User: The target is the Tol-pal system-associated acyl-CoA thioesterase from Thiospirillum jenense.

Target sequence: MTLTQSQPLLRWPVRIYYEDTDAGGVVYHASYLRFMERARTEWLRGLGFEHNQLRTDYQTVFALRQVQVQFVSPALLNDELVVNTQIVAYRHASIDFHHELIRLNDGRCCCRADANIVSVNAENWRPARLPAALLELIINGQ

Starting minibinder: QNKFFIDDDDDEEEFRKLDEFFSQMLELMMSNPAFPSDFGGGGKDAFEAFFKEFMNYFEQYLDLDFDDDGVVVIDEDEMLEAFEDFLEAAERAQ

Predicted structure:
């Protein structure tokens, strides 16, 4: 089996504002994680799932278990980025996402990351299987 | 194919590893004085609010834990360490 280059599941635009940057206009490392989380949220929304609905109807919240981030080139105040998001693997209770944040004006990657996101029961905070409806969409969305 | 189901491990083994990790986080939280006895009777909203506060703390922790080659790896052990730090900070703020 040979893996080929895959297209992102979602391209999510982000404009850099003051709140995202330090006094020198450089984006905080933590801001990149927030941009990635927004992209994952919008991927879910596009499938028909919102976090509030997941919590109330499926007793499911998602938690970050592990993340590896490479800060390649700092993004700056007023930059426009796109968060490219891919699923590279999934299990019964977790999803492995790959994110790349690309600056639009020069095509440069500012940040790339791999994040393991775990499905957790909202009432007892123990790992739980991904909602079956969501898992079906992941399986069929290949 | 863009996505691969990982099936080379036993489902029960992966669930056990995840359960161990989250059990350690819960044990740390429940043993902390910032969570008095009504915590054990609290609803899911109390857990969720506390976890959201931890995630905000964790994001600031990333700005402090910068690797020399521009790569930050936060595995389970680093998450537990950050959670312990968060709980100690919350206790001191009381």
């Amino acid at each position: 089996m040979t893996l080929t280059q895959s297209q992102p599941l979602l391209r999510w635009p982000v404009r850099i504002y003051y709140e995202d940057t330090d006094a020198g206009g450089v984006v905080y490392h933590a801001s990149y994680l927030r941009f990635m989380e927004r992209a994952r949220t919008e991927w879910l929304r596009g499938l028909g799932f919102e976090h509030n609905q997941l919590r109330t109807d499926y007793q499911t919240v998602f938690a970050l278990r592990q993340v590896q981030v490479q800060f390649v080139s700092p993004a700056l105040l007023n930059d426009e980025l796109v968060v490219n998001t891919q699923i590279v693997a999934y299990r019964h209770a977790s999803i492995d996402f790959h994110h790349e944040l690309i600056r639009l004006n020069d095509g440069r990657c500012c940040c790339r990351a791999d994040a393991n996101i775990v499905s957790v029961n909202a009432e007892n905070w123990r790992p739980a299987r991904l909602p079956a409806a969501l898992l079906e969409l992941i399986i069929n969305g290949q | 194919q863009n996505k691969f189901f990982i099936d080379d491990d036993d489902d029960e083994e992966e669930f056990r590893k995840l359960d161990e990790f989250f059990s350690q986080m819960l044990e740390l939280m429940m043993s902390n004085p910032a969570f008095p006895s009504d915590f054990g009777g609290g609803g899911k909203d109390a857990f969720e609010a506390f976890f959201k506060e931890f995630m905000n703390y964790f994001e600031q922790y990333l700005d402090l834990d910068f690797d020399d080659d521009g790569v930050v790896v936060i595995d389970e052990d680093e998450m537990l360490e950050a959670f312990e730090d968060f709980l100690e900070a919350a206790e001191r703020a009381q």

Expert: Nothing here has been measured; all structures and binding effects are computed predictions.

User: Is the L26K, D63S, F66Y, E76I variant a weaker or stronger partner than the starting design?

Expert: Far weaker, the prediction suggests. No reliable complex emerges, so only the old contacts can be described. Binder Glu76, in helix 3, forms a salt bridge with target Arg65, which isoleucine cannot do. Binder Asp63 hydrogen-bonds to the backbone of target His29 and Ala30, while binder Phe66 touches that histidine and Leu26 is peripheral. The start remains the current lead.

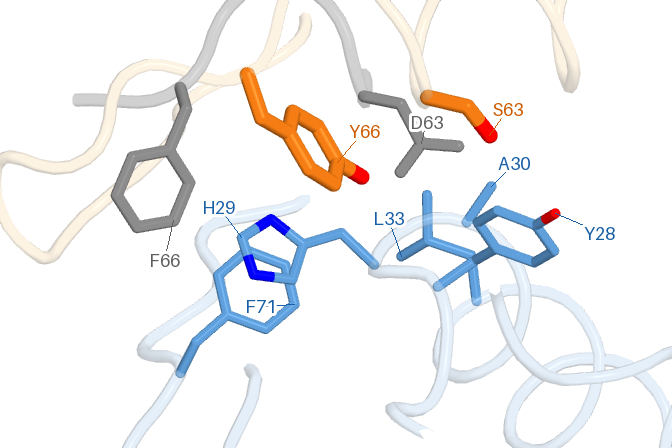
F66Y and D63S near target Tyr28, His29 and Ala30, with old side chains gray, new ones orange and target residues blue. Only one of the repeated predictions is pictured each time, with dashes for its possible hydrogen bonds; a bond that most other predictions lack is treated as absent in the text.

User: Is the K3D, L26K, A46G, D63E variant worth pursuing?

Expert: Yes, it is predicted to bind better. In binder helix 1, Lys26 hydrogen-bonds to the backbone of target Asn124 and Trp125 and lies against the tryptophan, which leucine only grazed. In helix 2, Glu63 keeps the aspartate's hydrogen bonds and fits more closely against target His29. Binder Asp3 gives up contact with target Ile87 and Tyr90, and Gly46 stays off the interface. Lys26 plausibly helps, though it is not isolated. All four mutations carry forward in the current lead.

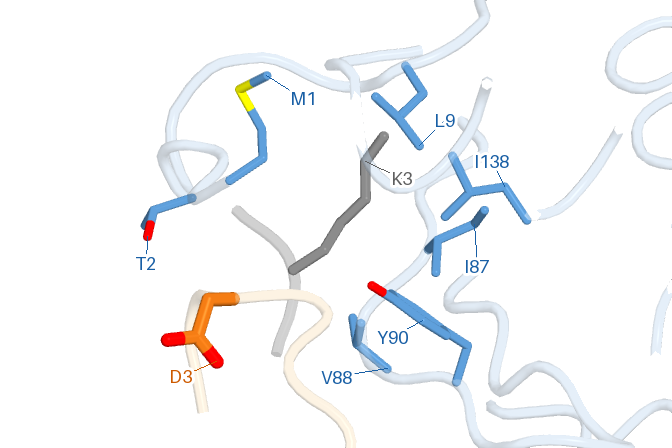
K3D, with target residues including Met1, Thr2, Ile87 and Tyr90.

User: Tighter or looser binding after E14D, L18Y, G70L and V72A?

Expert: Neither, really, in the prediction. In binder helix 1, Asp14 gains a salt bridge to target Arg91, and Tyr18 keeps leucine's contacts while hydrogen-bonding to target Ser94. In the binder's strand, Leu70 bonds to the backbone of target Phe71, but Ala72 loses valine's contact with that residue. Gains and losses may cancel, and the current lead stays.

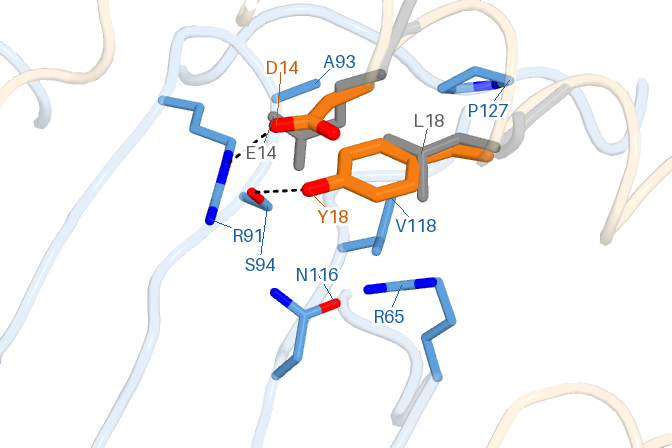
L18Y and E14D near target Arg65, Arg91, Ser94 and Pro127.

User: Explain whether the E14M, L18M variant gains or loses affinity compared with the current lead.

Expert: It loses predicted affinity. Binder Met14 leaves target Arg91 for Arg65, with no charge to complement either. Binder Met18 retains target Arg65 and Val118 but loses Pro127, so the flexible chain may fill this patch less well than leucine.

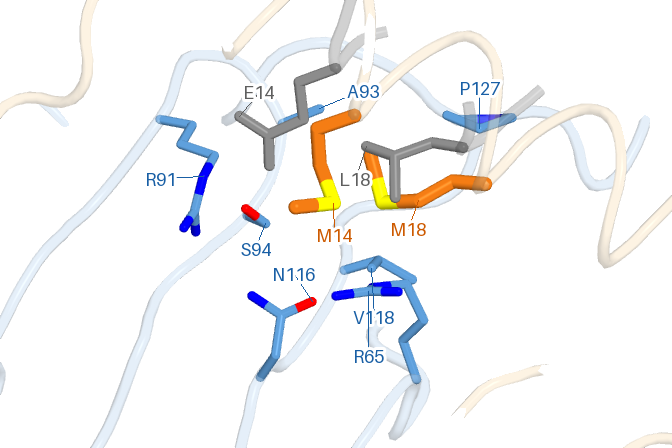
L18M and E14M near target Arg65, Arg91, Val118 and Pro127.

User: Does F4E with D10Q make a weaker or stronger partner?

Expert: Apparently neither, as modelled. Both sit in the binder's opening loop. Phe4 rests against target Leu3, Ile87, Tyr90 and Ile138, and glutamate abandons them all. Binder Asp10 only brushed target Arg91, and glutamine finds no partner. The Phe4 ring seems dispensable, but the current lead is unchanged.

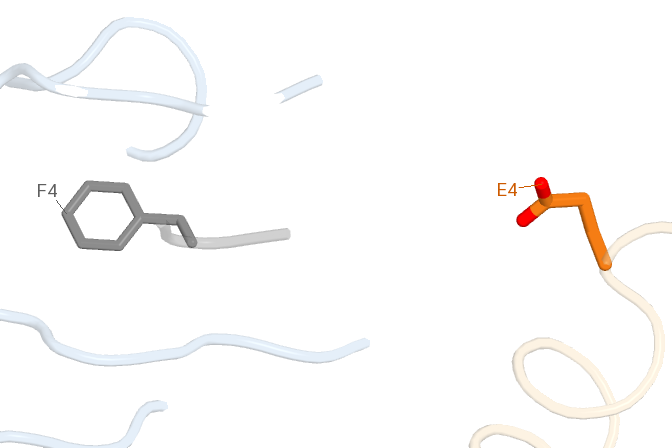
F4E, with the old binder superimposed on the new pose and no target residue near enough to draw.

User: Is D19Y with E76R worth pursuing for binding?

Expert: No, predicted binding is much worse. There is no trustworthy pose, but both mutations remove acids paired with arginines: binder Asp19, in helix 1, with target Arg126, and binder Glu76 with target Arg65. Arginine at binder position 76 could also repel that former partner.

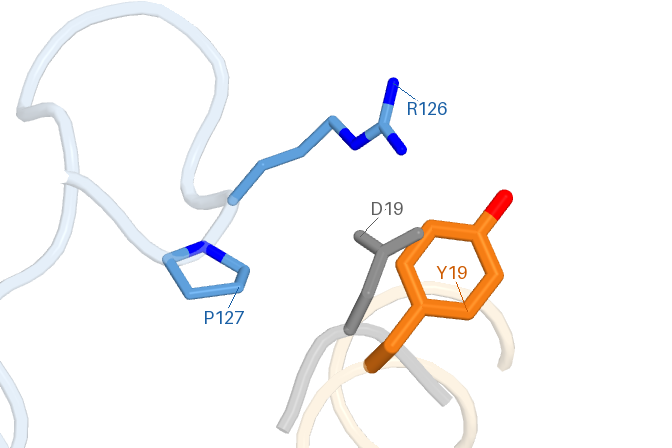
D19Y beside target Arg126 and Pro127, with the variant overlaid on the earlier design's pose.

User: Tighter or looser after D3S, I6D, D19K and G70N?

Expert: Much looser, by prediction. Binder Lys19 puts a positive charge beside target Arg126, where a salt bridge was, and Asp6 loses isoleucine's contact with target Arg91. Binder Ser3 has no stable partner, while Asn70 bonds to the backbone of target Phe71. The charge reversal is a likely contributor.

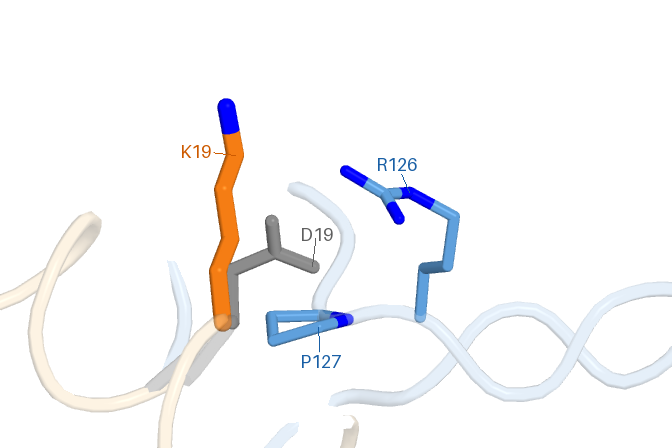
D19K beside target Arg126 and Pro127.

User: Does the L62F, D69I, D75E, E76H variant gain or lose affinity?

Expert: It is expected to lose a great deal, and the complex cannot be placed reliably. Binder Leu62, in helix 2, meets target Leu33, where phenylalanine may be too bulky. Binder loop residues Asp69 and Asp75 have little target contact to lose. Glu76 is again replaced, so its bridge to target Arg65 is a recurring suspect.

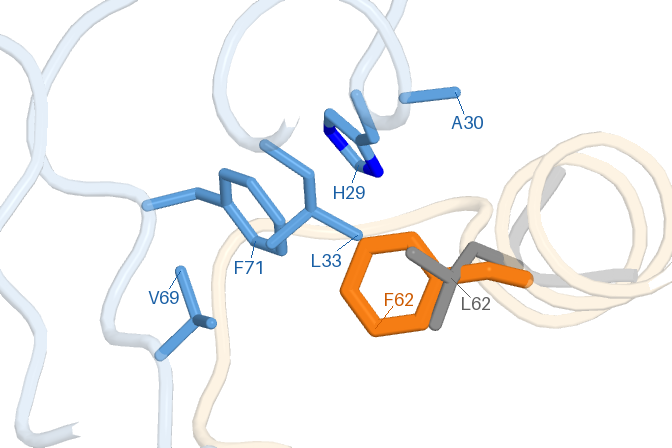
L62F near target His29, Leu33 and Phe71.

User: Is E14L, F47W, V72E, D75H a weaker or stronger partner?

Expert: Far weaker, it appears from the prediction. Without a dependable pose, the cause is open. In the current lead, binder Glu14 touches target Arg91, Phe47 meets target Trp125, and Asp75 is marginal. Binder Val72 pairs with the backbone of target Val69 and touches Phe71, a greasy setting that probably suits glutamate poorly.

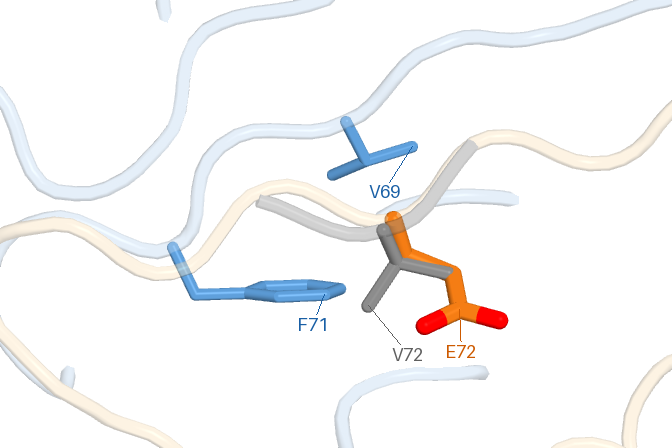
V72E beside target Val69 and Phe71.

User: Is the E48R, D69A variant worth pursuing?

Expert: No, it is computed to bind worse. Binder Glu48, in helix 2, bridges to target Arg55, and the mutation sets two positive charges together. Binder Phe22 and Phe51 also lose contact with target Trp125. Since binder Ala69 merely skims target Phe71, repulsion is the likelier explanation.

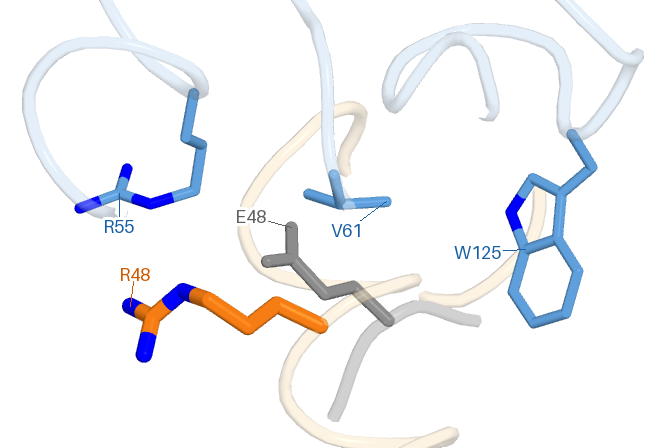
E48R near target Arg55, Val61 and Trp125.

User: Tighter or looser with F4N and F21L?

Expert: Much looser, in the prediction. Binder Asn4 gains hydrogen bonds to target Gln7 and the backbone of Val88 and Tyr90. In binder helix 1, however, Leu21 loses the contact phenylalanine made with target Arg65, and neighboring Phe22 leaves target Val118. Because glutamate was tolerated at binder position 4, suspicion falls more on losing the Phe21 ring.

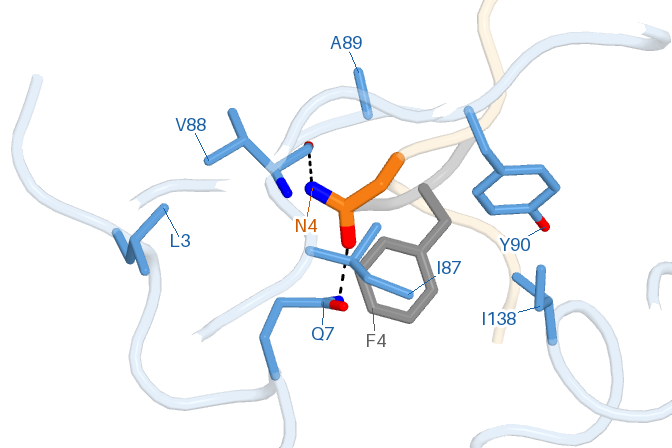
F4N near target Gln7, Val88 and Tyr90.

User: Explain whether F4L, D19I, V71G and M79F together gain or lose affinity.

Expert: Predicted affinity drops sharply. Binder Ile19 still touches target Pro127 but cannot pair with Arg126, and Gly71 loses valine's hold on target Gln70 and may loosen the binder's strand. Binder Leu4 settles against target Val88 and Tyr90, and Phe79, in helix 3, against target Leu64 and Arg65, evidently without compensating.

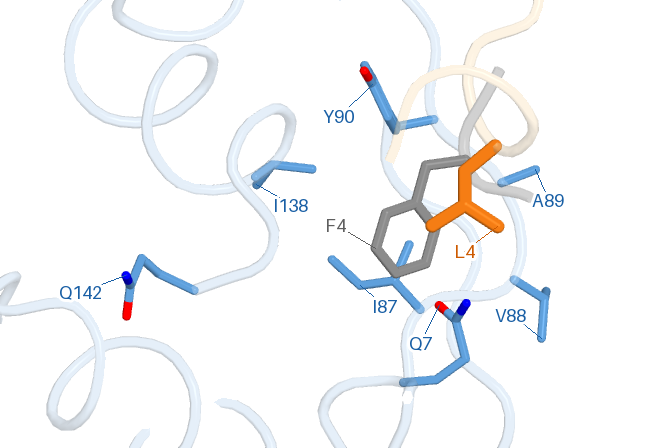
F4L near target Ile87, Val88 and Tyr90.

User: Is the D11N, F15D, E63I, V73L variant weaker or stronger?

Expert: Far weaker, as modelled. In binder helix 1, Asp15 trades phenylalanine's nonpolar contact with target Ala93 and Pro127 for a hydrogen bond to His92, which binder Asn11 also still engages. Binder Ile63 cannot make glutamate's hydrogen bonds to target His29 and Ala30. Binder Leu73 keeps target Gln68 and adds Gln66. The changes at 15 and 63 both look costly.

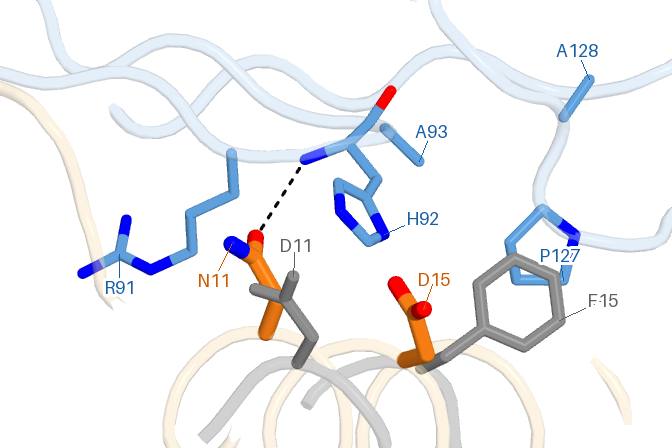
D11N and F15D near target His92, Ala93 and Pro127.

User: Is F4E with I6F worth pursuing?

Expert: Not for binding, which is predicted to be about the same. Binder Glu4 again sheds the ring's contacts, while Phe6 meets target Tyr90, His92 and Leu135 in place of isoleucine's Arg91. This loop seems able to rearrange at little cost. The current lead stays.

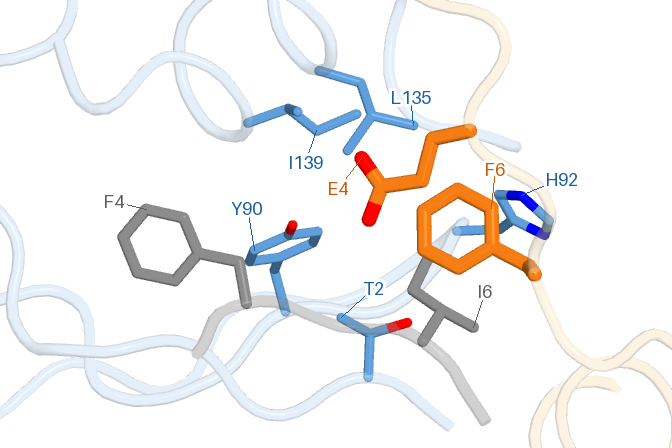
F4E and I6F near target Tyr90, His92 and Leu135, with the old binder superimposed on the new pose.

User: Tighter or looser after L18E, D19W, F58W and V73L?

Expert: Much looser, the prediction says. No credible pose results. Binder Glu18 would bring charge to leucine's place against target Val118 and Pro127, and Trp19 removes the acid facing target Arg126. Binder positions 58 and 73, against target Leu64 and Gln68 respectively, both grow bulkier. Any of these could contribute.

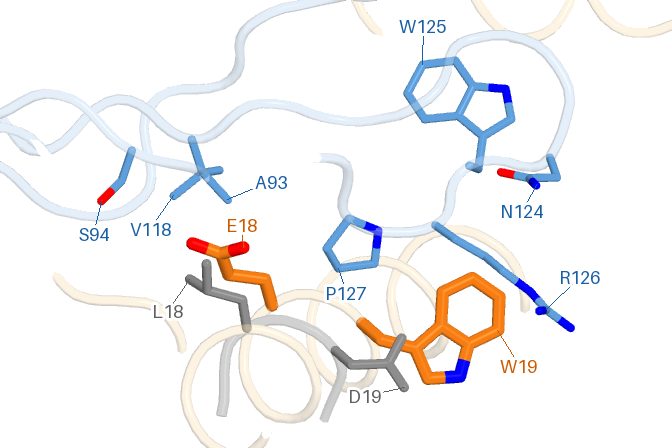
L18E and D19W near target Val118, Arg126 and Pro127.

User: Does the F47Y, E63I variant gain or lose affinity?

Expert: It loses computed affinity. Both mutations lie in binder helix 2. Tyr47 only grazes target Trp125, which phenylalanine met closely, and Ile63 loses the hydrogen bonds to target His29 and Ala30. Those backbone groups probably need a polar partner, though the two effects cannot be separated.

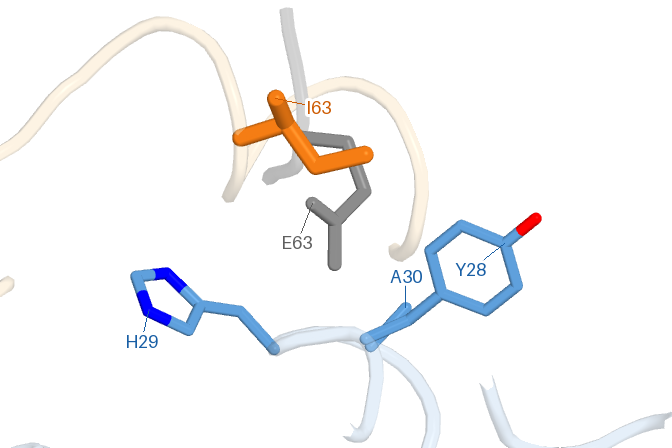
E63I near target Tyr28, His29 and Ala30.

User: Is F66L with V73T a weaker or stronger partner?

Expert: Stronger, it appears from the prediction. Binder loop residue Leu66 rests against target Phe71, whereas phenylalanine only brushed His29. In the binder's strand, Thr73 keeps valine's branched shape and adds a hydroxyl that hydrogen-bonds to target Gln68. Farther off, binder Glu14 gains bonds to the backbone of target His92 and Ala93. Both mutations join the current lead, and neither can be credited alone.

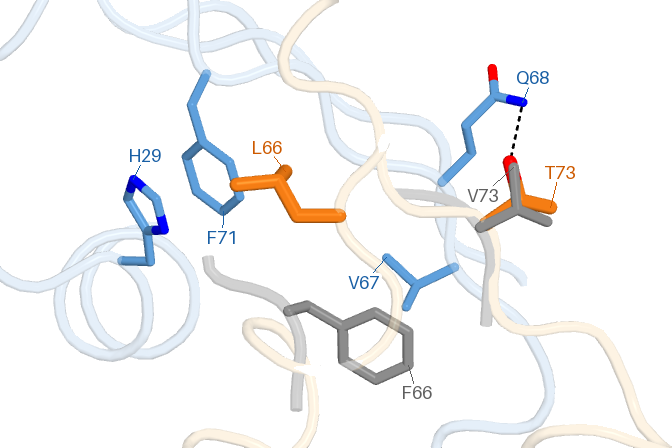
V73T and F66L near target His29, Gln68 and Phe71.

User: Is the E59L, E63D, G70D, T73V variant worth pursuing?

Expert: No, it is predicted to bind worse than the current lead. In binder helix 2, Leu59 touches target Leu33 and Arg34 but forfeits the salt bridge to the arginine. Binder Val73 loses the hydrogen bond to target Gln68. Binder Asp63 bonds to the backbone of target His29 and Ala30, and Asp70 retains its backbone pairing with target Phe71, so the changes at 59 and 73 seem likelier causes.

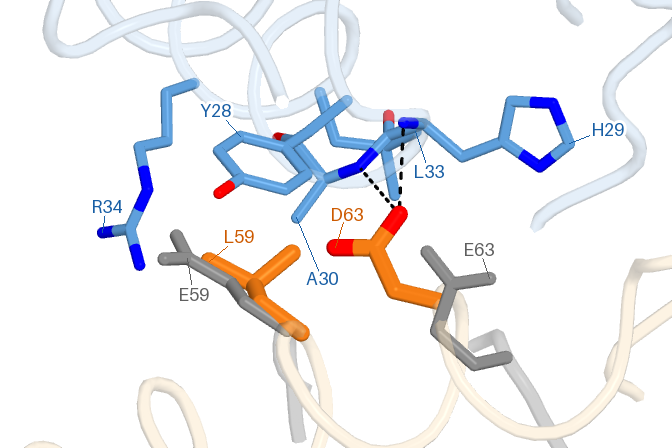
E63D and E59L near target His29, Ala30 and Arg34, with the old binder superimposed on the new pose.

User: Which design is best overall?

Expert: The one carrying K3D, L26K, A46G, D63E, F66L and V73T, which is predicted to bind better than the start and has a confidently modelled interface.

Final sequence: QNDFFIDDDDDEEEFRKLDEFFSQMKELMMSNPAFPSDFGGGGKDGFEAFFKEFMNYFEQYLELDLDDDGVVTIDEDEMLEAFEDFLEAAERAQ

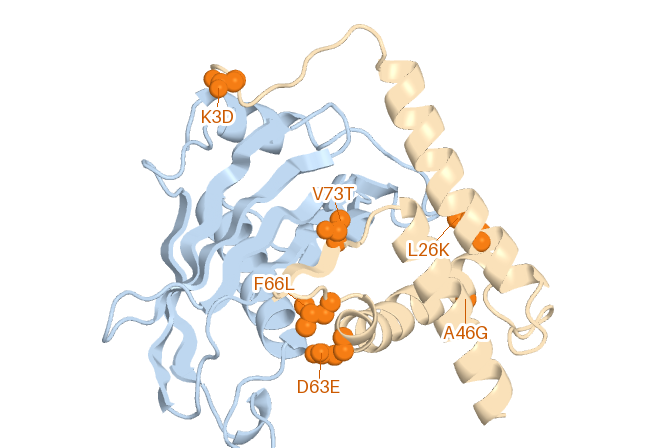
The whole final complex, with the target pale blue, the binder pale orange and side chains that differ from the start as orange spheres.

User: What does this target want from a binder?

Expert: The predictions favor acids facing its arginines: binder Asp19, Glu48, Glu59 and Glu76 opposite target Arg126, Arg55, Arg34 and Arg65, respectively. Every variant replacing one of these fares worse, although each carries other mutations too.

They also favor nonpolar side chains at binder Phe15, Leu18 and Phe22 over the target surface formed by Ala93, Val118 and Pro127, with binder Phe21 against target Arg65 and binder Phe47 and Phe51 against target Trp125. Around this core, the preferred design has Lys26 reaching the target backbone at Asn124 and Trp125, an acid at 63 beside target His29, and Leu66 against target Phe71. The binder's strand pairs with target residues 67 to 71, with Thr73 bonding to target Gln68.

The binder's Phe4 and Ile6 appear more forgiving. What the predictions discourage is positive charge beside the target's arginines, acids in the nonpolar core, and swapping salt-bridging or hydrogen-bonding side chains for greasy ones.